Side-chain swaps in a minibinder against YceD

The target is YceD, a large ribosomal RNA subunit accumulation protein from Pseudomonadota: MSTRLPIEVNPFRLIEQRRELDGEFPINRFSRIADLLADNEGVIEATLSFGKNELNLPSIHGHLTGQLQLICQRCMKSCIYIIDHPIDLVMVTSDEAAERLQGSHETYLVEEGRIFLQDFVEDEILLNIPQMVMHDQCDPARPLIEALPETVSQTLDDEKENPFAVLQNLKKPGNLN

The starting binder has 63 residues: NRREEFERALREFRRLYKRLKHRLKKAAKRLGPEEYERIARQFMRLLRRHMDKIAEIYEELQQ

Backbone model:
Amino acid sequence: MSTRLPIEVNPFRLIEQRRELDGEFPINRFSRIADLLADNEGVIEATLSFGKNELNLPSIHGHLTGQLQLICQRCMKSCIYIIDHPIDLVMVTSDEAAERLQGSHETYLVEEGRIFLQDFVEDEILLNIPQMVMHDQCDPARPLIEALPETVSQTLDDEKENPFAVLQNLKKPGNLN
Amino acid sequence: NRREEFERALREFRRLYKRLKHRLKKAAKRLGPEEYERIARQFMRLLRRHMDKIAEIYEELQQ
């Protein structure tokens, strides 16, 4: 009774086989969204169909369904977000191929002929959920005096910083000593 | 296994960055400036979260 989804797949082989994968991903295994969650119970259901699209391009079509309990940034309590996201991606093996398709298709770069399904599903979740959520109506968890507009505004304005400066230093071989 | 954790975080970051960059280019062509800015802010928050984790792991590697 091995009905569990494989951890790692070669998507191009699955595309040739026109395979369909159907399974569940425990939310408590999603480490990259964990700090956004009020509660990590439950699963995300995934259906993934591997095949070629109407233009004969290697593709994954699918759907994610489920619920996430996200932390409301106003009251700090659970705010339910419904997952109901289609997947429609063309598999490519180079940045050049991705650029040729960027006008018509969203692409996924496959490295070394492998996809780790849990990472793939978590990517789709991260790309489609709000990074800040609030209830329509709720009371703040703490008085707003400590978080008045100047402090909050400066925090939001920090998004103008170049996030890649840290990576430039990390990419140099000597910086990893 | 802090070095493996660092390499994985870098791969995750690069993978997401490429997807977000593409989505932002499409949003710039299809959406008005207010809606584009909302989406860009959400994506920058996502990128910053990953960058903060990478920096934390890097600091621990130097210990």

The binder uses two helices. The first lies along an acidic target surface that includes Asp95, Glu106, Asp119, Asp123 and Glu124, with Tyr108 and Leu127 alongside. The second meets target Arg32, Leu36, Leu126, Gln131 and Met132. Both touch the target's C-terminal tail.

None of these binders has been made or assayed, so every structure and outcome is a computed prediction. Each step applies swaps to the template, meaning the best design so far.

1. R8V, R19E and H22M change the first helix. Arg8 pairs with target Asp119, Arg19 pairs with Glu106 and Glu124 while touching Leu89 and Leu127, and His22 rests on Gln102 and Glu106. The variant scores far below the template, and no reliable binding pose emerges. Putting a negative charge between two target glutamates is the likeliest cause, though the swaps are not separated.

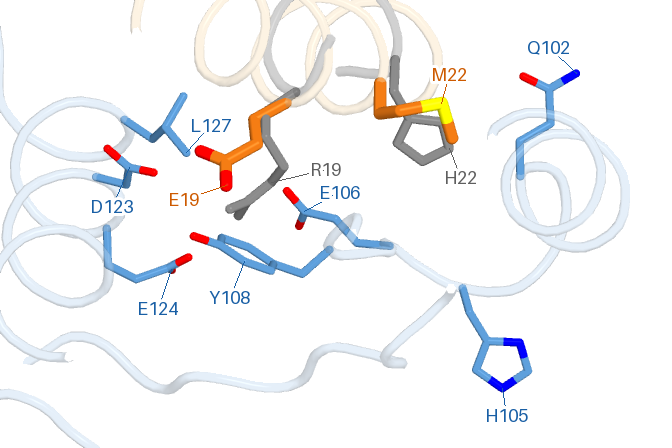
R19E and H22M, overlaid on the earlier pose near target Gln102, Glu106 and Glu124, with old side chains gray, new ones orange and target residues blue. Dashes in these pictures mark polar contacts in a single prediction; the text follows the consensus of the predictions, so the two can differ.

2. F6V, L10V and R45H replace residues that touch target Leu170, graze Leu167 and lean on Met132, respectively. This one scores below the template. Neither valine holds a contact, His45 moves to target Gln131, and binder Tyr58 leaves Leu170 as the pose shifts. The smaller hydrophobic side chains may hold the tail less well.

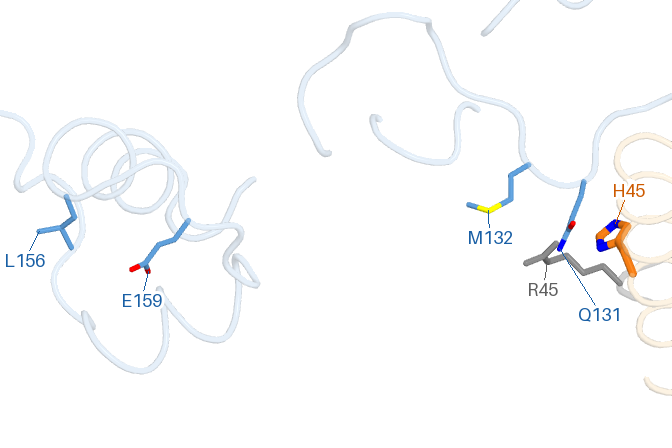
R45H beside target Gln131 and Met132.

3. In F6N, Y17I and Y58W, the outgoing Phe6 and Tyr58 both sit against target Leu170, while Tyr17 has no lasting partner. The score falls far below the template's. None of the new residues engages the target, and the shifted binder loses contacts from Arg45 and Leu46. Lost hydrophobic packing, against the tail or between the helices, is a plausible reason.

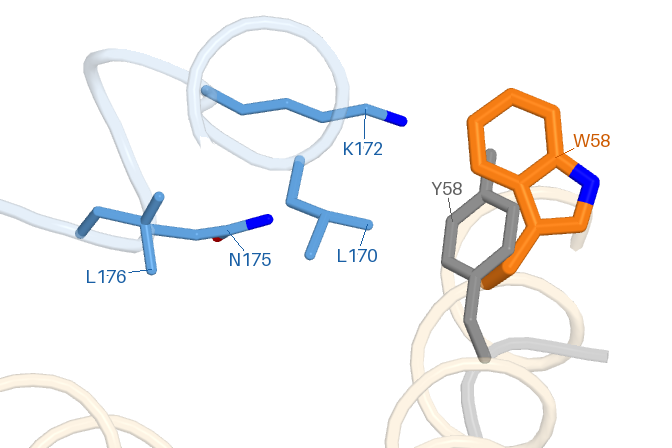
Y58W with target Leu170, Lys172, Asn175 and Leu176.

4. R15V and M51F alter one position per helix. Arg15 forms a salt bridge with target Asp123 and lies on Tyr108, near the like-charged Arg32; Met51 touches Pro163 and Leu167. The pair scores far below the template. Val15 keeps only Tyr108, and Phe51 moves to target Val166 and Leu170. The salt bridge may be worth more than any relief from repulsion.

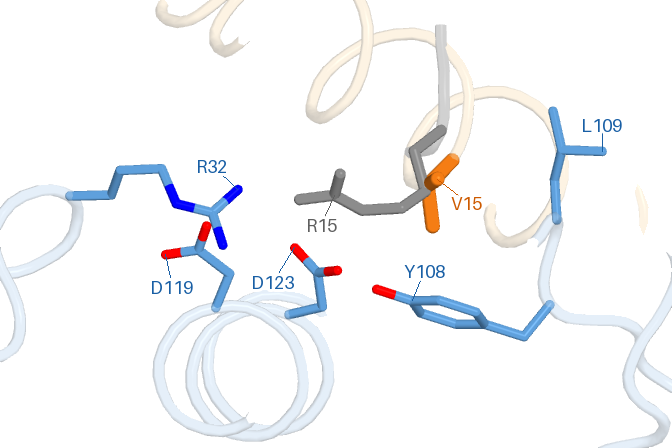
R15V among target Arg32, Tyr108 and Asp123.

5. Next come E12D, K18Y and H22Y. Glu12 touches target Arg32 near Asp119, Lys18 pairs with Asp95, and His22 contacts Gln102 and Glu106. The design scores above the template and takes its place. In a shifted pose, Asp12 forms a salt bridge with target Arg32. Tyr18 hydrogen-bonds to Asp95, covers Ala98, Glu99 and Leu109, and bonds to Gln102 through its backbone, while Tyr22 adds His105. Binder Arg14 now pairs with Asp95. Broader ring packing without sacrificing that charge pair probably helps, although no single swap can take the credit.

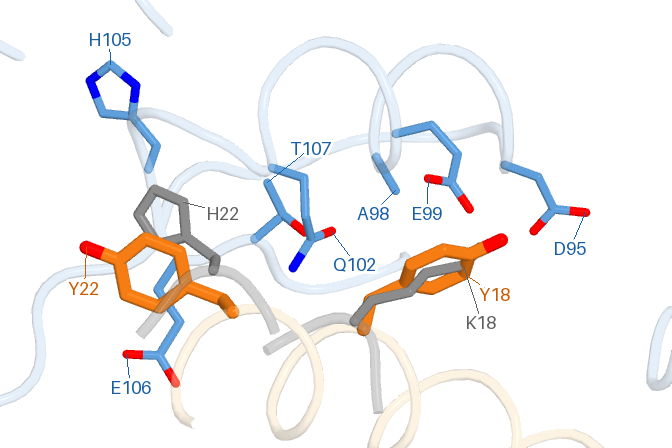
K18Y and H22Y with target Asp95, Ala98, Glu99, Gln102 and His105.

6. D12Y, L24V and Q42W follow. Asp12 pairs with target Arg32, Leu24 touches Phe164, and Gln42 bonds to the Ile129 backbone while resting on Gln131. The result lands far below the template. Tyr12 exchanges the salt bridge for a hydrogen bond to target Asp119, Val24 loses the tail, and Trp42 keeps only Gln131. Added bulk apparently fails to replace well-placed polar contacts.

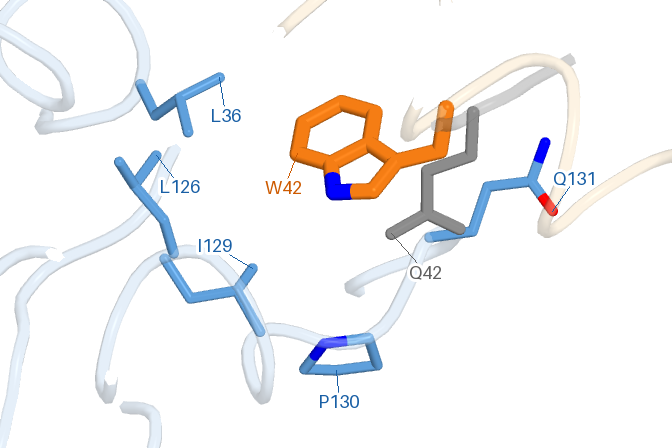
Q42W near target Ile129, Pro130 and Gln131.

7. Q42N shortens that same glutamine, and F43Y adds a hydroxyl to a ring with no stable target contact. Scoring above the template, this becomes the new one. Asn42 hydrogen-bonds to the backbones of both target Ile129 and Gln131 and nestles against Pro130, while Tyr43 only brushes Leu127. Binder Arg23 gains a bond to Asn128, and Arg45 and Leu46 regain loop contacts, though Arg8 loses Asp119. The shorter amide seems to suit this loop, but Tyr43 may contribute too.

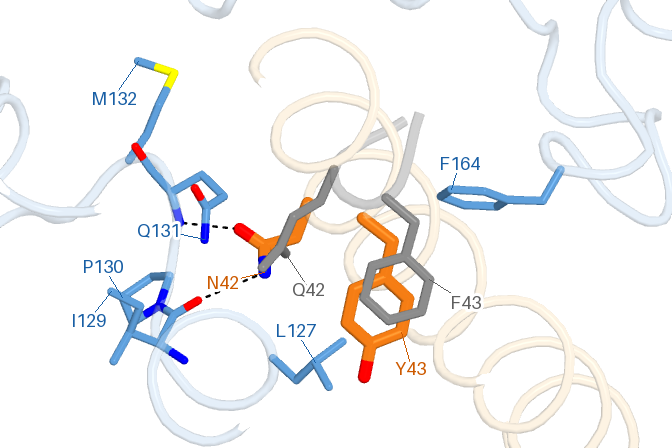
Q42N and F43Y with target Leu127, Ile129, Pro130 and Gln131.

8. E37M removes a negative charge near target Asp158, and A55E adds one at a position without a target partner. The variant scores level with the template, which stays. Neither new residue makes a lasting contact, although binder Arg8 recovers its salt bridge. The repulsion from Asp158 is probably minor.

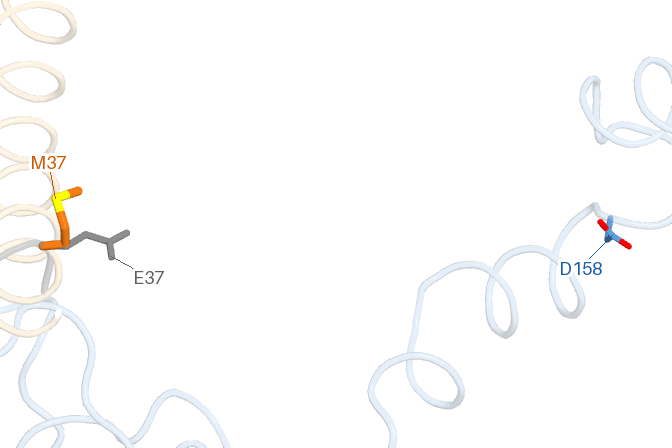
E37M and target Asp158.

9. R15K, R23H and A28Q come together. Arg15 bonds to target Tyr108 and Asp123; Arg23 pairs with Glu106 and bonds to Asn128 and the Leu127 backbone; Ala28 has no partner. The combination scores below the template. Lys15 touches only target Leu109, His23 keeps only Glu106, and Gln28 stays free. Arginine's reach and multiple hydrogen-bond donors likely matter at one or both sites.

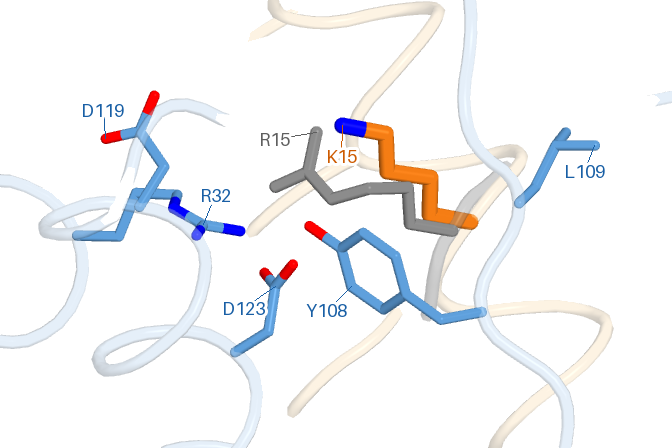
R15K with target Tyr108, Leu109 and Asp123.

10. K25H and R41L replace a lysine that skims target Gln102 and Gly103 and an arginine without a regular contact. The score is essentially unchanged, and the template is kept. His25 grazes Gly103 and Leu41 finds no partner, suggesting that both positions are peripheral even though the pose moves.

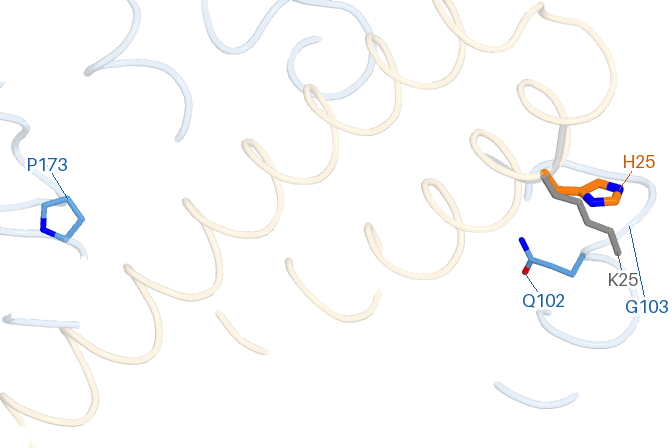
K25H near target Gln102, Gly103 and Pro173.

11. For R8K, R11S and Y17S, the template's Arg8 has no stable partner, Arg11 lies against target Glu111, and Tyr17 brushes Glu99 and Phe164. The variant scores about even and is not adopted. Lys8 pairs with target Asp119 but approaches Arg32, Ser11 hydrogen-bonds to Glu111, and Ser17 is out of contact. Small gains and losses may cancel.

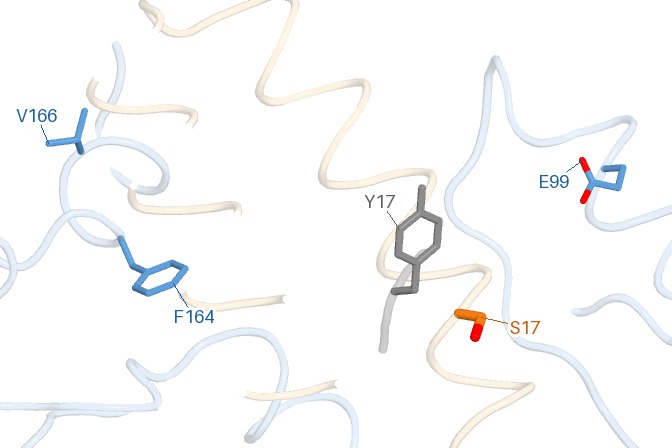
Y17S with target Glu99, Phe164 and Val166.

12. R8K returns with R14K and R30E. Of these arginines only Arg14 is engaged, pairing with target Asp95 and Glu111 across Leu109. Again the score roughly matches the template's, so nothing carries forward. Lys14 keeps Asp95 and Leu109, Lys8 behaves as before, and Glu30 has no partner. The bridge to Glu111 looks dispensable.

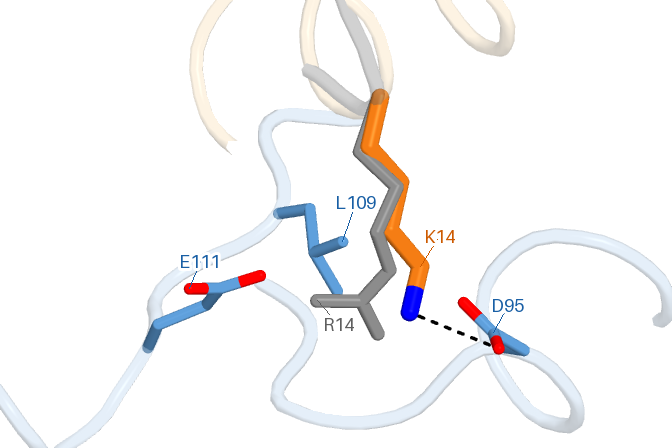
R14K beside target Asp95, Leu109 and Glu111.

13. R14Q, L46Y and R49L change Arg14 and two second-helix residues. Leu46 touches target Leu126, Leu127 and Gln131, while Arg49 lies on Leu36 and bonds to Gln131 and the Arg32 backbone. This design scores far below the template. Gln14 hardly reaches the target, Tyr46 keeps only Leu126, and Leu49 disengages. Binder Asn42 also loses both backbone bonds as the pose shifts, so the damage may be spread across both helices.

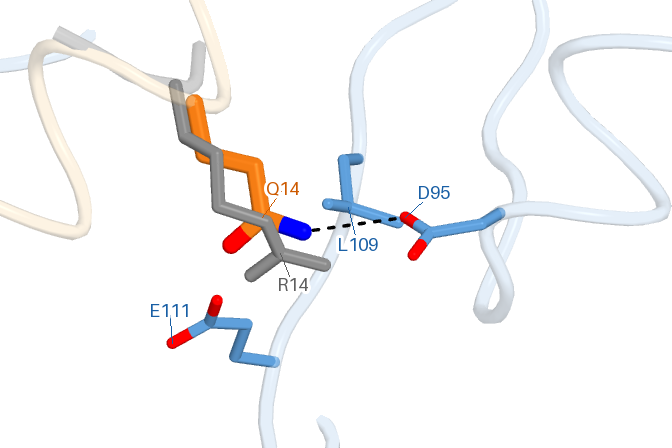
R14Q with target Asp95, Leu109 and Glu111.

14. R11S and R45I remove arginines resting on target Glu111 and on Gln131 and Met132, respectively. The pair scores on a par with the template and is left aside. Ser11 bonds to Glu111, and Ile45 keeps both neighbors. Position 45 seems to supply packing that needs no charge.

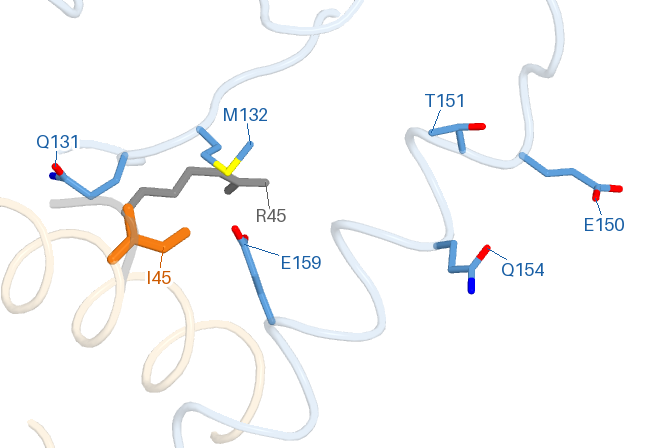
R45I near target Gln131 and Met132.

15. Y22H and R23M alter adjacent residues. Tyr22 covers target Gln102, His105 and Glu106, and Arg23 links Glu106, Leu127 and Asn128. The score drops below the template's. His22 makes new hydrogen bonds along the target's Gln102 to His105 stretch, but Met23 retains only packing against Leu127. Losing arginine's polar network is a likely cost, consistent with step 9.

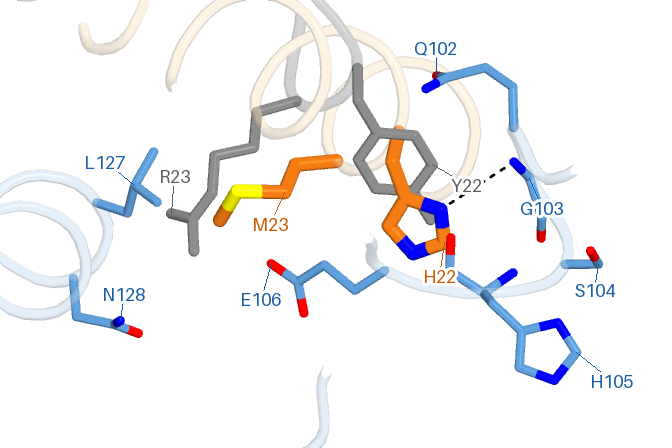
Y22H and R23M with target His105, Glu106, Leu127 and Asn128.

16. R14K is now joined by L24F. Arg14 contacts target Asp95, Leu109 and Glu111, and Leu24 touches Pro163 and Phe164. The variant scores about the same, leaving the template in place. Lys14 again keeps Asp95 and Leu109, while Phe24 loses the tail, so that particular tail contact appears to count for little.

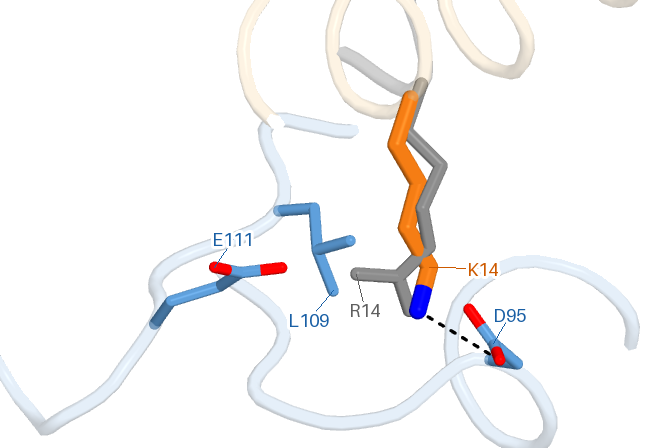
R14K among target Asp95, Leu109 and Glu111.

17. A28K, E37M and R45I replace an unengaged alanine, the glutamate near target Asp158, and the arginine on Gln131 and Met132. The score holds steady and the template remains. Only Ile45 contacts the target, with the same partners. The shifted pose brings binder Arg30, Leu31 and Ile39 against the tail and takes Met44 off it, with no evident net benefit.

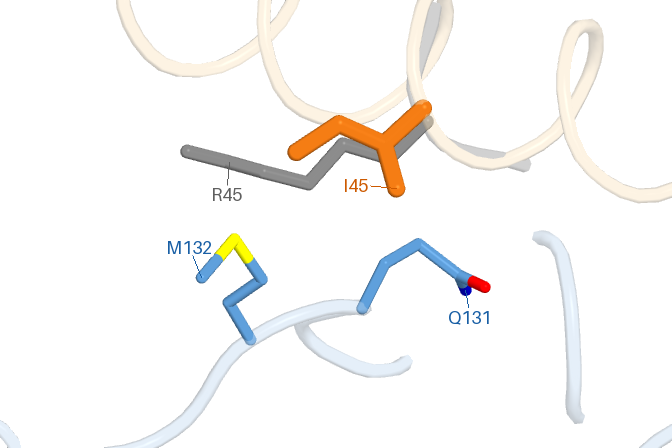
R45I at target Gln131 and Met132, with the old binder overlaid on the new pose.

18. Y17H changes a ring that grazes target Glu99 and Phe164, and R23E replaces the arginine linking Glu106, Leu127 and Asn128. The variant scores far below the template. His17 has no partner, Glu23 faces the like-charged Glu106, and binder Asn42 loses its hold on the loop. Since position 17 tolerates serine in step 11, the charge reversal is the stronger suspect.

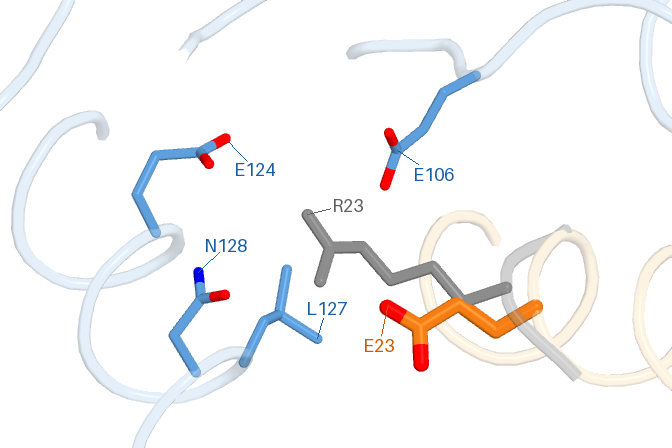
R23E with target Glu106, Glu124, Leu127 and Asn128.

The best design overall comes from step 7. It carries E12D, K18Y, H22Y, Q42N and F43Y, scores above the start, and has a confidently predicted interface: NRREEFERALRDFRRLYYRLKYRLKKAAKRLGPEEYERIARNYMRLLRRHMDKIAEIYEELQQ

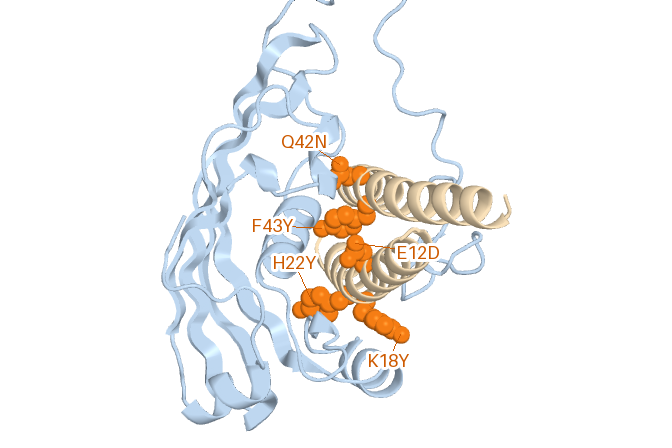
The final complex, with the target pale blue, the binder pale orange and side chains that differ from the start as orange spheres.

The predictions favor a first helix that presents arginines to the target's acids: Arg15 to Asp123, Arg19 to Glu106 and Glu124, and Arg23 to Glu106 and Asn128. Binder Leu16 and Leu20 cover target Leu127 beside them. The preferred design also spreads tyrosines at 18 and 22 over the target surface from Asp95 to Leu109, pairs Asp12 with target Arg32, and accepts either arginine or lysine at 14 opposite Asp95.

On the second helix, the models favor a short amide at 42 for the backbone of target Ile129 and Gln131, leucine at 46 against Leu126 and Leu127, and arginine at 49 reaching the Arg32 backbone and Gln131. Binder positions 11, 25, 37 and 41 appear more permissive, and 45 accepts isoleucine.

For predicted binding, avoid acids at binder positions 19 and 23 above all. Variants that shorten Arg15 or Arg23, put bulky rings at 12, 42 or 46, or give up Phe6 also score lower. Because the swaps come in groups, each of these single-position preferences remains an inference.